# Nanobody changes at an acidic helix of ribonuclease Z

An isoleucine flanked by glutamates and aspartates marks this site on Flavobacterium ribonuclease Z, forming part of a greasy strip along an acidic helix. The target sequence may represent just one domain of the enzyme.

Target: MKVEAHGHTNILKDTQGDLTAFIMKVSHEHKSFSDKNLVVDLSAHQSLTKKHLIEFTPLCRMHSKGKKSFVIVCENVNFTEMPKELVVVPTRQEALDLIEMDEIERDLGF

Starting nanobody: QVQLQESGGGLVQAGGSLRLSCAASGSLDSIFYVGWYRQAPGKQRELVAVIARRFTLYADSVKGRFTISRDNAKNTVYLQMDSLRPEDTAVYYCNAVSREDRTQKYWGQGTQVTVSS

Co-folded model of the target and the binder:
Amino acid sequence: MKVEAHGHTNILKDTQGDLTAFIMKVSHEHKSFSDKNLVVDLSAHQSLTKKHLIEFTPLCRMHSKGKKSFVIVCENVNFTEMPKELVVVPTRQEALDLIEMDEIERDLGF
Amino acid sequence: QVQLQESGGGLVQAGGSLRLSCAASGSLDSIFYVGWYRQAPGKQRELVAVIARRFTLYADSVKGRFTISRDNAKNTVYLQMDSLRPEDTAVYYCNAVSREDRTQKYWGQGTQVTVSS
């Protein structure tokens, strides 16, 4: 797992291709990430489906309790089929742009 | 320290248009977002519109009538107000939030908009 700090956001990149191990590691270490927005970069995975991405739901809920954004980067999925609580976008830039919008909305009181 | 100067307010008939300007003393690149707020006599100040690098946001009461925009070369944010109603009468304020320190928020002194029936 590679961790990149971008101001108020951490980008966590799965480098191993083992999604279950990645989820377990981030969940175990979550206290270290709970004070920032999270981008989970799954670009190393080539054939992820809705069933794979739903496995992030417990981690997303745990992170959202701290009122920080949680965004998954994954190409080649049907984004319209994702559960409402999972925010999935195709690129890092789109994730960072969405997080900026979330931060501004939170600052405005929404 | 960023200074903001609003201009473009005035008296206009209902159905008319005005364009407000908010000129910043520094580059808009140093700004996280700019908001327009308004306050009518005896009411709380309310958000009207916001512009950031990648999005805009409008209060429901002004959607379709007001357009926020910016000119980075002039370090100025605009509020185009069309189809004005007497209920839009207020002092309009611009507000900017620093990108480098998001606890730093700057306010202009306001410009009066009066819409006569």

All structures were computed, and each gain or loss in binding was a model's judgment of the interface, not a measurement. Numbering runs sequentially along each chain, without an antibody scheme. Each mutant was built from and compared with the best design so far, called the reference. Changes were always in the nanobody.

## F32->W and F55->N

F32 in CDR1 lay against target E100 and I104, and F55 in CDR2 against target M101 and I104. The pair was predicted to stabilize the complex and became the reference.

W32 reached target E103, I104 and D107. N55 kept the M101 contact and hydrogen-bonded to target E100 and the D97 backbone. An amide plausibly suited this polar stretch, although neither change was isolated. Nanobody V50 lost its packing on target L108, and nanobody R99 its salt bridge to target E100.

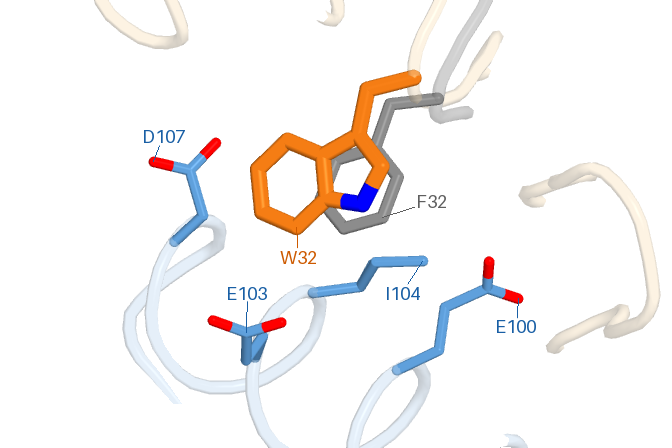
F32->W beside target E100, E103, I104 and D107, with the old side chain gray, the new one orange and target residues blue. Dashes in these pictures mark polar contacts in a single prediction; the description keeps to bonds found in a majority of the models.

## W32->F and L57->R

W32 covered target E103, I104 and D107, while L57 in CDR2 touched target F110. Predicted binding was sharply reduced.

F32 gave up D107. R57 touched target M101 and F110 and formed a salt bridge with target E105. Placing a charge among hydrophobic residues may have cost more than the bridge returned.

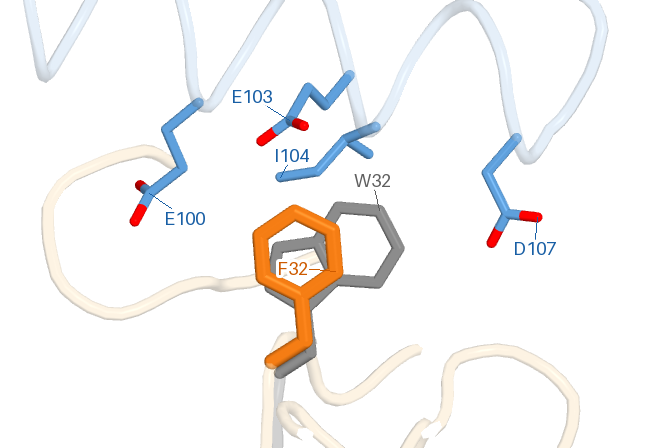
W32->F with target E100, E103, I104 and D107.

## T56->V and R102->P

T56 in CDR2 grazed target M101. R102 in CDR3 rested on target H8 and paired with target E103. The mutant was expected to reduce affinity greatly.

It could not be placed reliably on the target. Proline removed the charge needed for the salt bridge and may also have distorted CDR3.

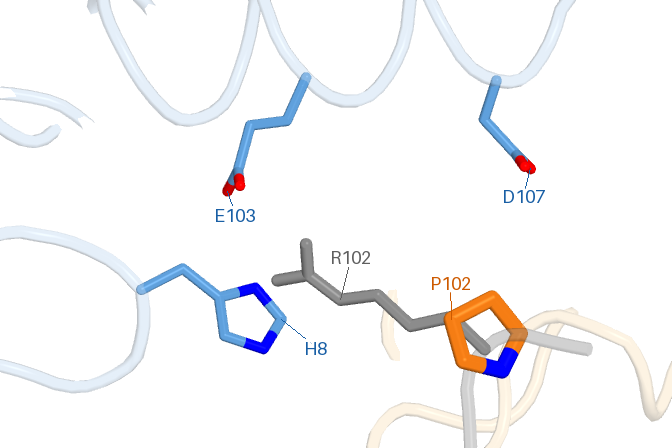
R102->P with target H8, E103 and D107.

## L57->M and K105->R

L57 contacted target F110, and K105 in CDR3 made a salt bridge to target D107. Predicted binding was essentially unchanged, so the reference stayed.

M57 spread across target M101, E105 and F110, and R105 kept the bridge. Both changes preserved the side chain's character, and the wider contact brought no evident net gain.

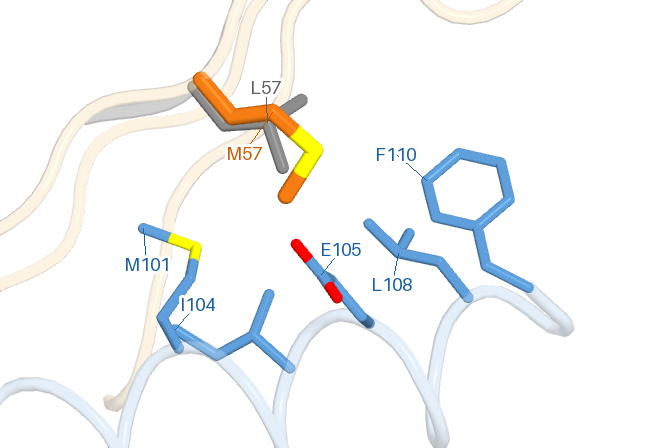
L57->M with target M101, I104, E105, L108 and F110.

## W32->F and N55->T

W32 packed against target E103, I104 and D107. N55 touched target M101 and hydrogen-bonded to E100 and the D97 backbone. These changes were predicted to destabilize the complex.

F32 again lost D107. T55 bonded to target E100, as did the backbone of nanobody R54, but it lost M101 and the bond to D97. Threonine may have been too short to replace the amide.

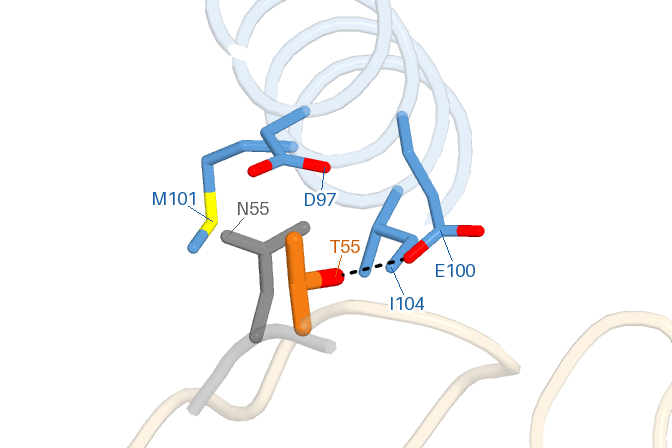
N55->T with target D97, E100, M101 and I104.

## R54->Y and L57->F

R54 in CDR2 lay along target Q93 and formed a salt bridge with D97, while L57 met target F110. A large drop in affinity was predicted.

No dependable binding mode emerged. Losing the charge pair or crowding position 57 with a rigid ring could each have been responsible.

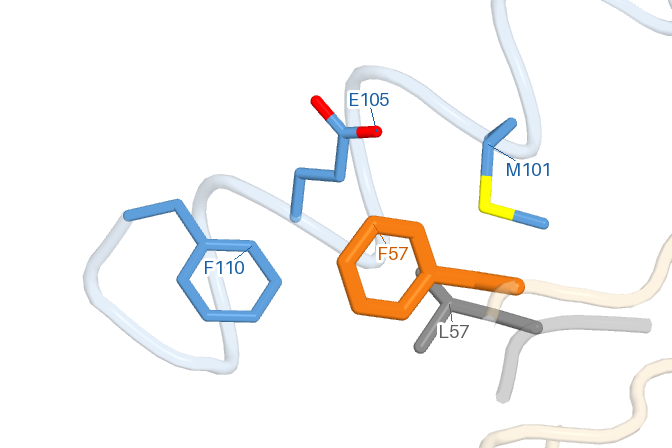
L57->F with target M101, E105 and F110.

## Y33->W and V50->F

Y33 in CDR1 packed against target I104, D107 and L108 and hydrogen-bonded to D107. V50 in CDR2 only brushed target I104 and L108. The pair was predicted to destabilize the complex severely.

The mutant's placement was uncertain. Tryptophan lacked the tyrosine hydroxyl, and two enlarged side chains may have competed for the same patch.

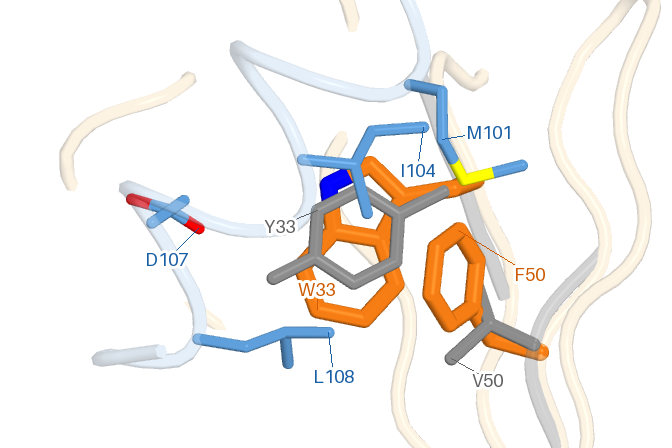
Y33->W and V50->F overlaid on the reference pose, with target M101, I104, D107 and L108.

## Y33->A and N55->Q

Y33 held target I104, D107 and L108, while N55 engaged target D97, E100 and M101. Predicted binding fell steeply.

The model found no convincing arrangement. Alanine removed both ring and hydroxyl, and glutamine's extra length may have misplaced the amide.

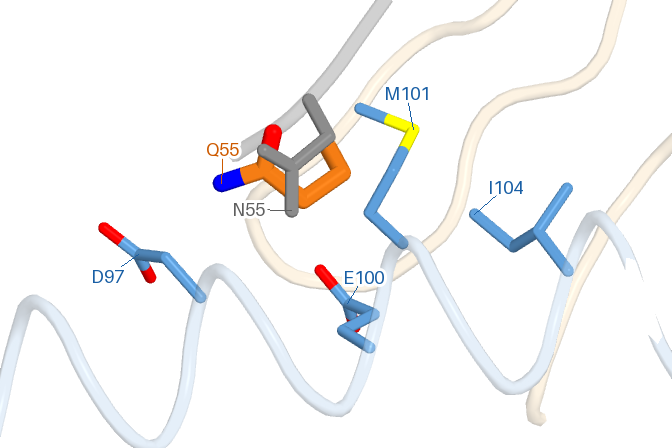
N55->Q with target D97, E100, M101 and I104.

## N55->R and V97->I

N55 bonded to target E100 and the D97 backbone, and nanobody V97 in CDR3 scarcely reached target D107. Affinity was expected to decline.

R55 lay against target D97 and M101 without those hydrogen bonds, and I97 made no lasting contact. Nanobody R99 regained its bridge to target E100. Even beside acidic residues, positive charge seemed a poor substitute for a well-placed amide.

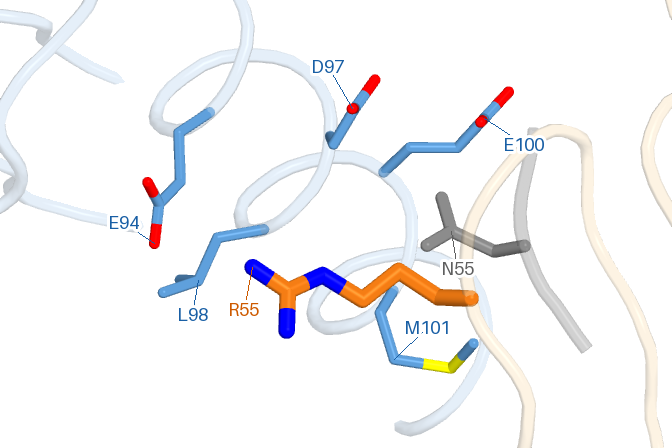
N55->R with target E94, D97, L98, E100 and M101.

## R53->Y and N55->G

R53 in CDR2 skimmed target E100, while N55 bonded to target D97 and E100 and touched M101. Predicted binding was reduced.

Y53 remained marginal, G55 only grazed target M101, and nanobody L57 slipped off target F110. The missing amide bonds were the likeliest cause.

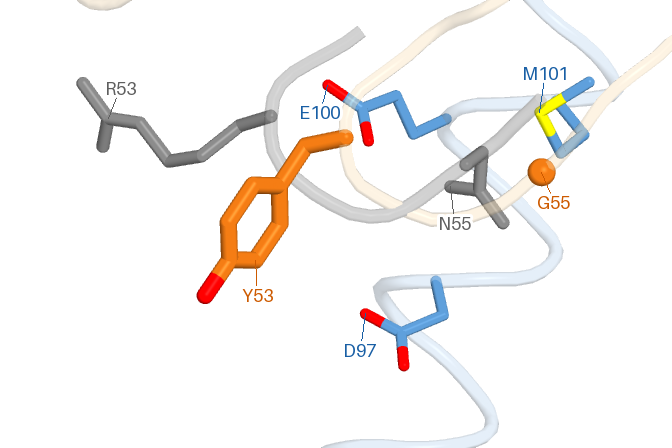
N55->G and R53->Y with target D97, E100 and M101.

## Y33->L and R53->L

Y33 lay on target I104 and L108 and bonded to D107, whereas R53 hardly met target E100. The changes were expected to reduce affinity substantially.

No trustworthy pose was obtained. Leucine at 33 kept hydrophobic character but could not bond to target D107, suggesting that greasiness alone was insufficient.

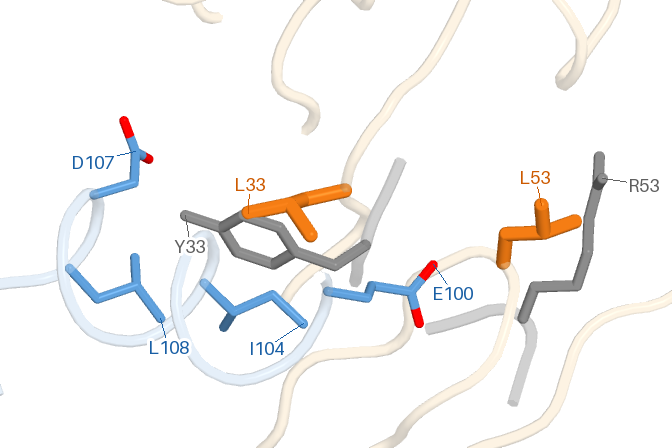
Y33->L and R53->L with target E100, I104, D107 and L108.

## W32->Y and N55->F

W32 contacted target E103, I104 and D107, and N55 contacted target D97, E100 and M101. The modelled complex was destabilized.

Y32 packed against target E100 and I104 and hydrogen-bonded to E103. F55 returned to target M101 and I104, and nanobody V50 to target L108. These gains apparently did not repay the loss of asparagine's bonds.

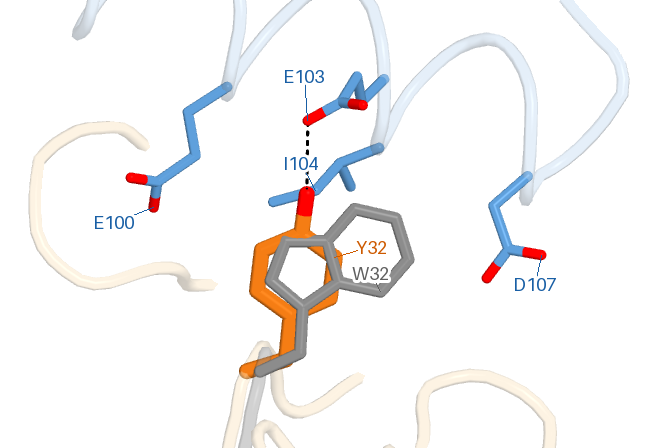
W32->Y with target E100, E103, I104 and D107.

## L57->M and R99->D

L57 touched target F110, and R99 in CDR3 had no persistent partner. Predicted binding was improved, and this mutant became the reference.

M57 settled on target M101 and I104, while D99 lightly touched target H8. The backbones of nanobody R53 and R54 gained hydrogen bonds to target E100, and R54 reached target L96. CDR2 appeared better seated. M57 had brought no gain alongside R105, which hinted at a role for D99, but neither change was tested alone.

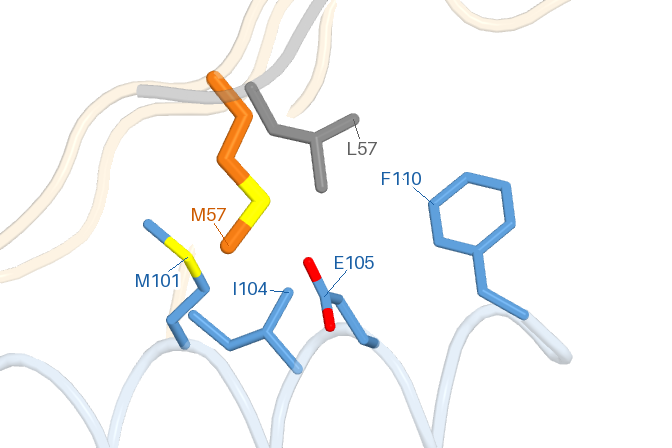
L57->M with target M101, I104, E105 and F110.

## W32->D

W32 rested on target E103, I104 and D107. This single change was predicted to destabilize the complex strongly.

D32 left those residues and merely grazed target H8. Nanobody R102 moved from target H8 to D107, and nanobody K105 lost its salt bridge. Aspartate probably both uncovered I104 and repelled the neighboring acids.

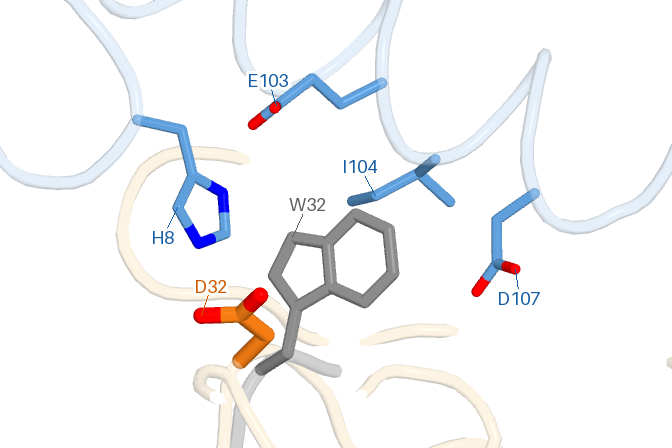
W32->D with target H8, E103, I104 and D107.

## W32->F

The reference still had W32 against target E103, I104 and D107. Phenylalanine was expected to enhance affinity, and it was carried forward.

F32 retained target E103 and I104, and nanobody M57 added target F110. The smaller ring may have let the interface settle more closely. The earlier losses with F32 therefore probably reflected the accompanying changes or the different background.

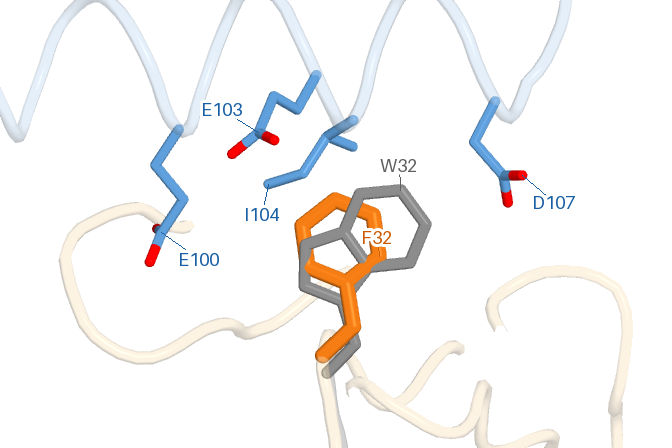
W32->F with target E100, E103, I104 and D107.

## F32->L and D99->L

F32 packed against target E103 and I104, and the backbone of D99 now hydrogen-bonded to target H8. Predicted binding was greatly reduced.

L99 kept that bond, but L32 made only glancing contact with target E103. Nanobody R54 lost target L96, and nanobody R102 lost target H8. Leucine at 32 seemed unable to cover I104 as a ring did, though L99 may have contributed.

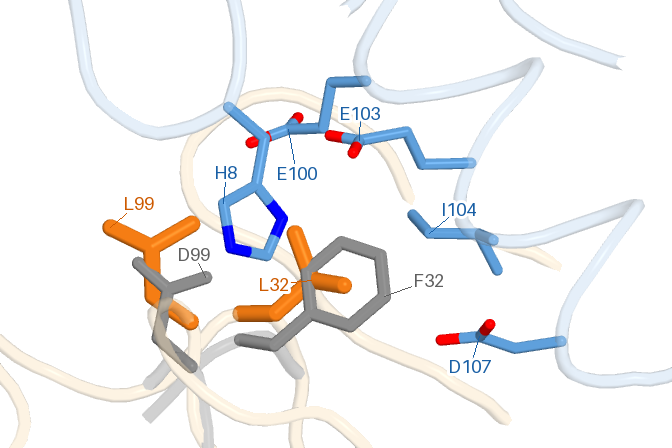
F32->L and D99->L with target H8, E100, E103, I104 and D107.

## R53->N and R54->S

Both arginines bonded to target E100 through their backbones. R54 also lay on target L96, hydrogen-bonded to Q93 and formed a salt bridge with D97. Affinity was predicted to fall.

The backbone bonds survived, and S54 hydrogen-bonded to target D97. The salt bridge and the contacts with Q93 and L96 disappeared, suggesting that position 54 needed both length and charge.

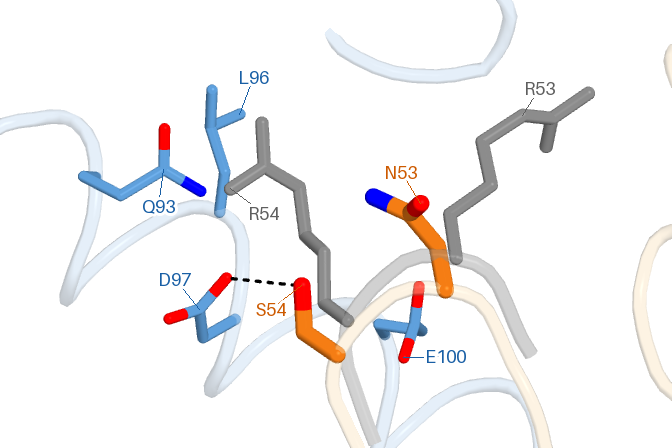
R54->S and R53->N with target Q93, L96, D97 and E100.

## F32->M and N55->D

F32 sat on target E103 and I104, while N55 touched target M101 and bonded to D97 and E100. The pair was predicted to destabilize the complex markedly.

The pose was too uncertain to interpret. Methionine lacked a ring, and aspartate would have swapped a hydrogen-bond donor for a negative charge beside the target's acids.

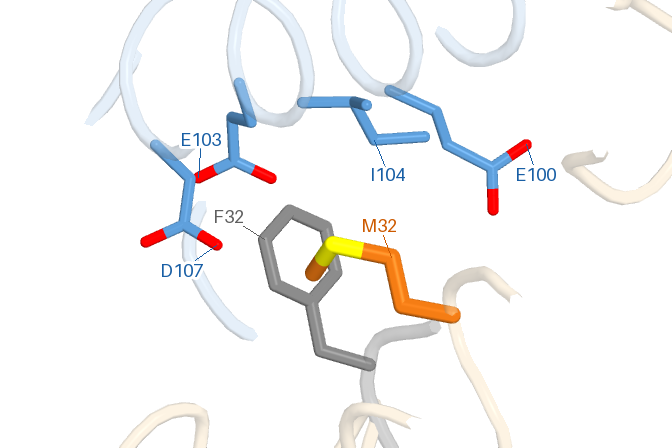
F32->M with target E100, E103, I104 and D107.

## Y33->N and D99->L

Y33 contacted target I104, D107 and L108, and D99 bonded to target H8 through its backbone. Expected affinity dropped sharply.

No reliable complex was modelled. Asparagine probably lacked tyrosine's reach and packing surface, but L99 was again a possible contributor.

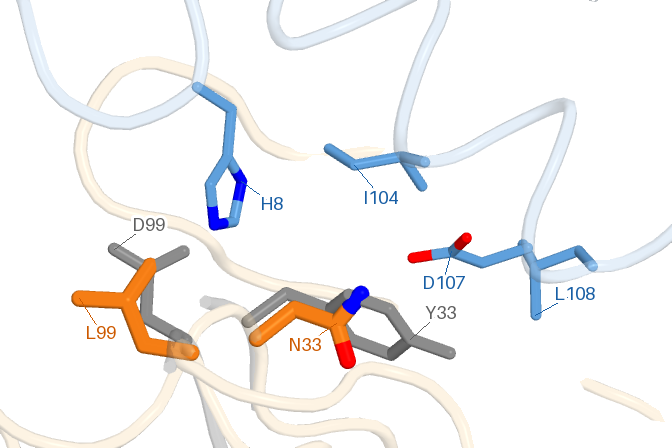
Y33->N and D99->L with target H8, I104, D107 and L108.

## The best design

The best design overall carried F55->N, L57->M and R99->D, with position 32 restored to phenylalanine. Its predicted binding was far better than at the start, and its interface was modelled with confidence.

Final nanobody: QVQLQESGGGLVQAGGSLRLSCAASGSLDSIFYVGWYRQAPGKQRELVAVIARRNTMYADSVKGRFTISRDNAKNTVYLQMDSLRPEDTAVYYCNAVSDEDRTQKYWGQGTQVTVSS

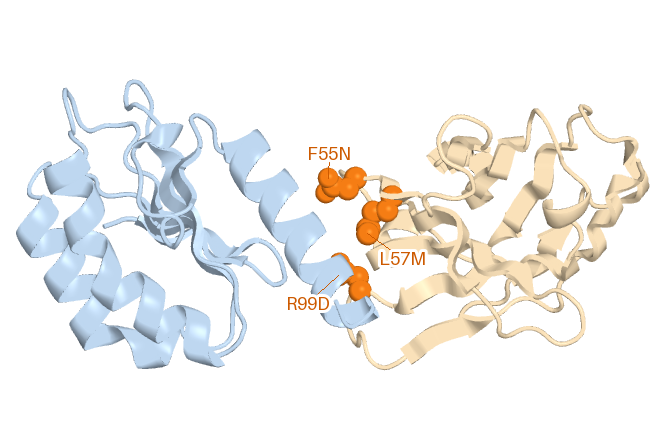
The final complex, with the target pale blue, the nanobody pale orange and side chains that differ from the start as orange spheres.

## What the target wanted

The predictions favored aromatic cover for target I104. At nanobody position 32, phenylalanine outdid tryptophan in a direct comparison. Y33 combined packing on target I104 and L108 with a hydrogen bond to D107, and every mutant replacing it fared far worse, though each carried a second change. Flexible, uncharged M57 suited the strip formed by target M101, I104 and F110.

The acidic residues favored precisely placed partners. Nanobody N55 bonded to target D97 and E100, and no mutant replacing it matched its reference. Nanobody R54, R102 and K105 paired with target D97, E103 and D107, respectively. Positive charge was not favored everywhere, since the best design had aspartate at 99, near target H8.

The predictions argued against non-aromatic residues at 32 and acids at 32 or 55. Less certainly, because the changes came in pairs, they disfavored arginine at 55 or 57, added bulk at 50, proline at 102 and loss of the arginine at 54.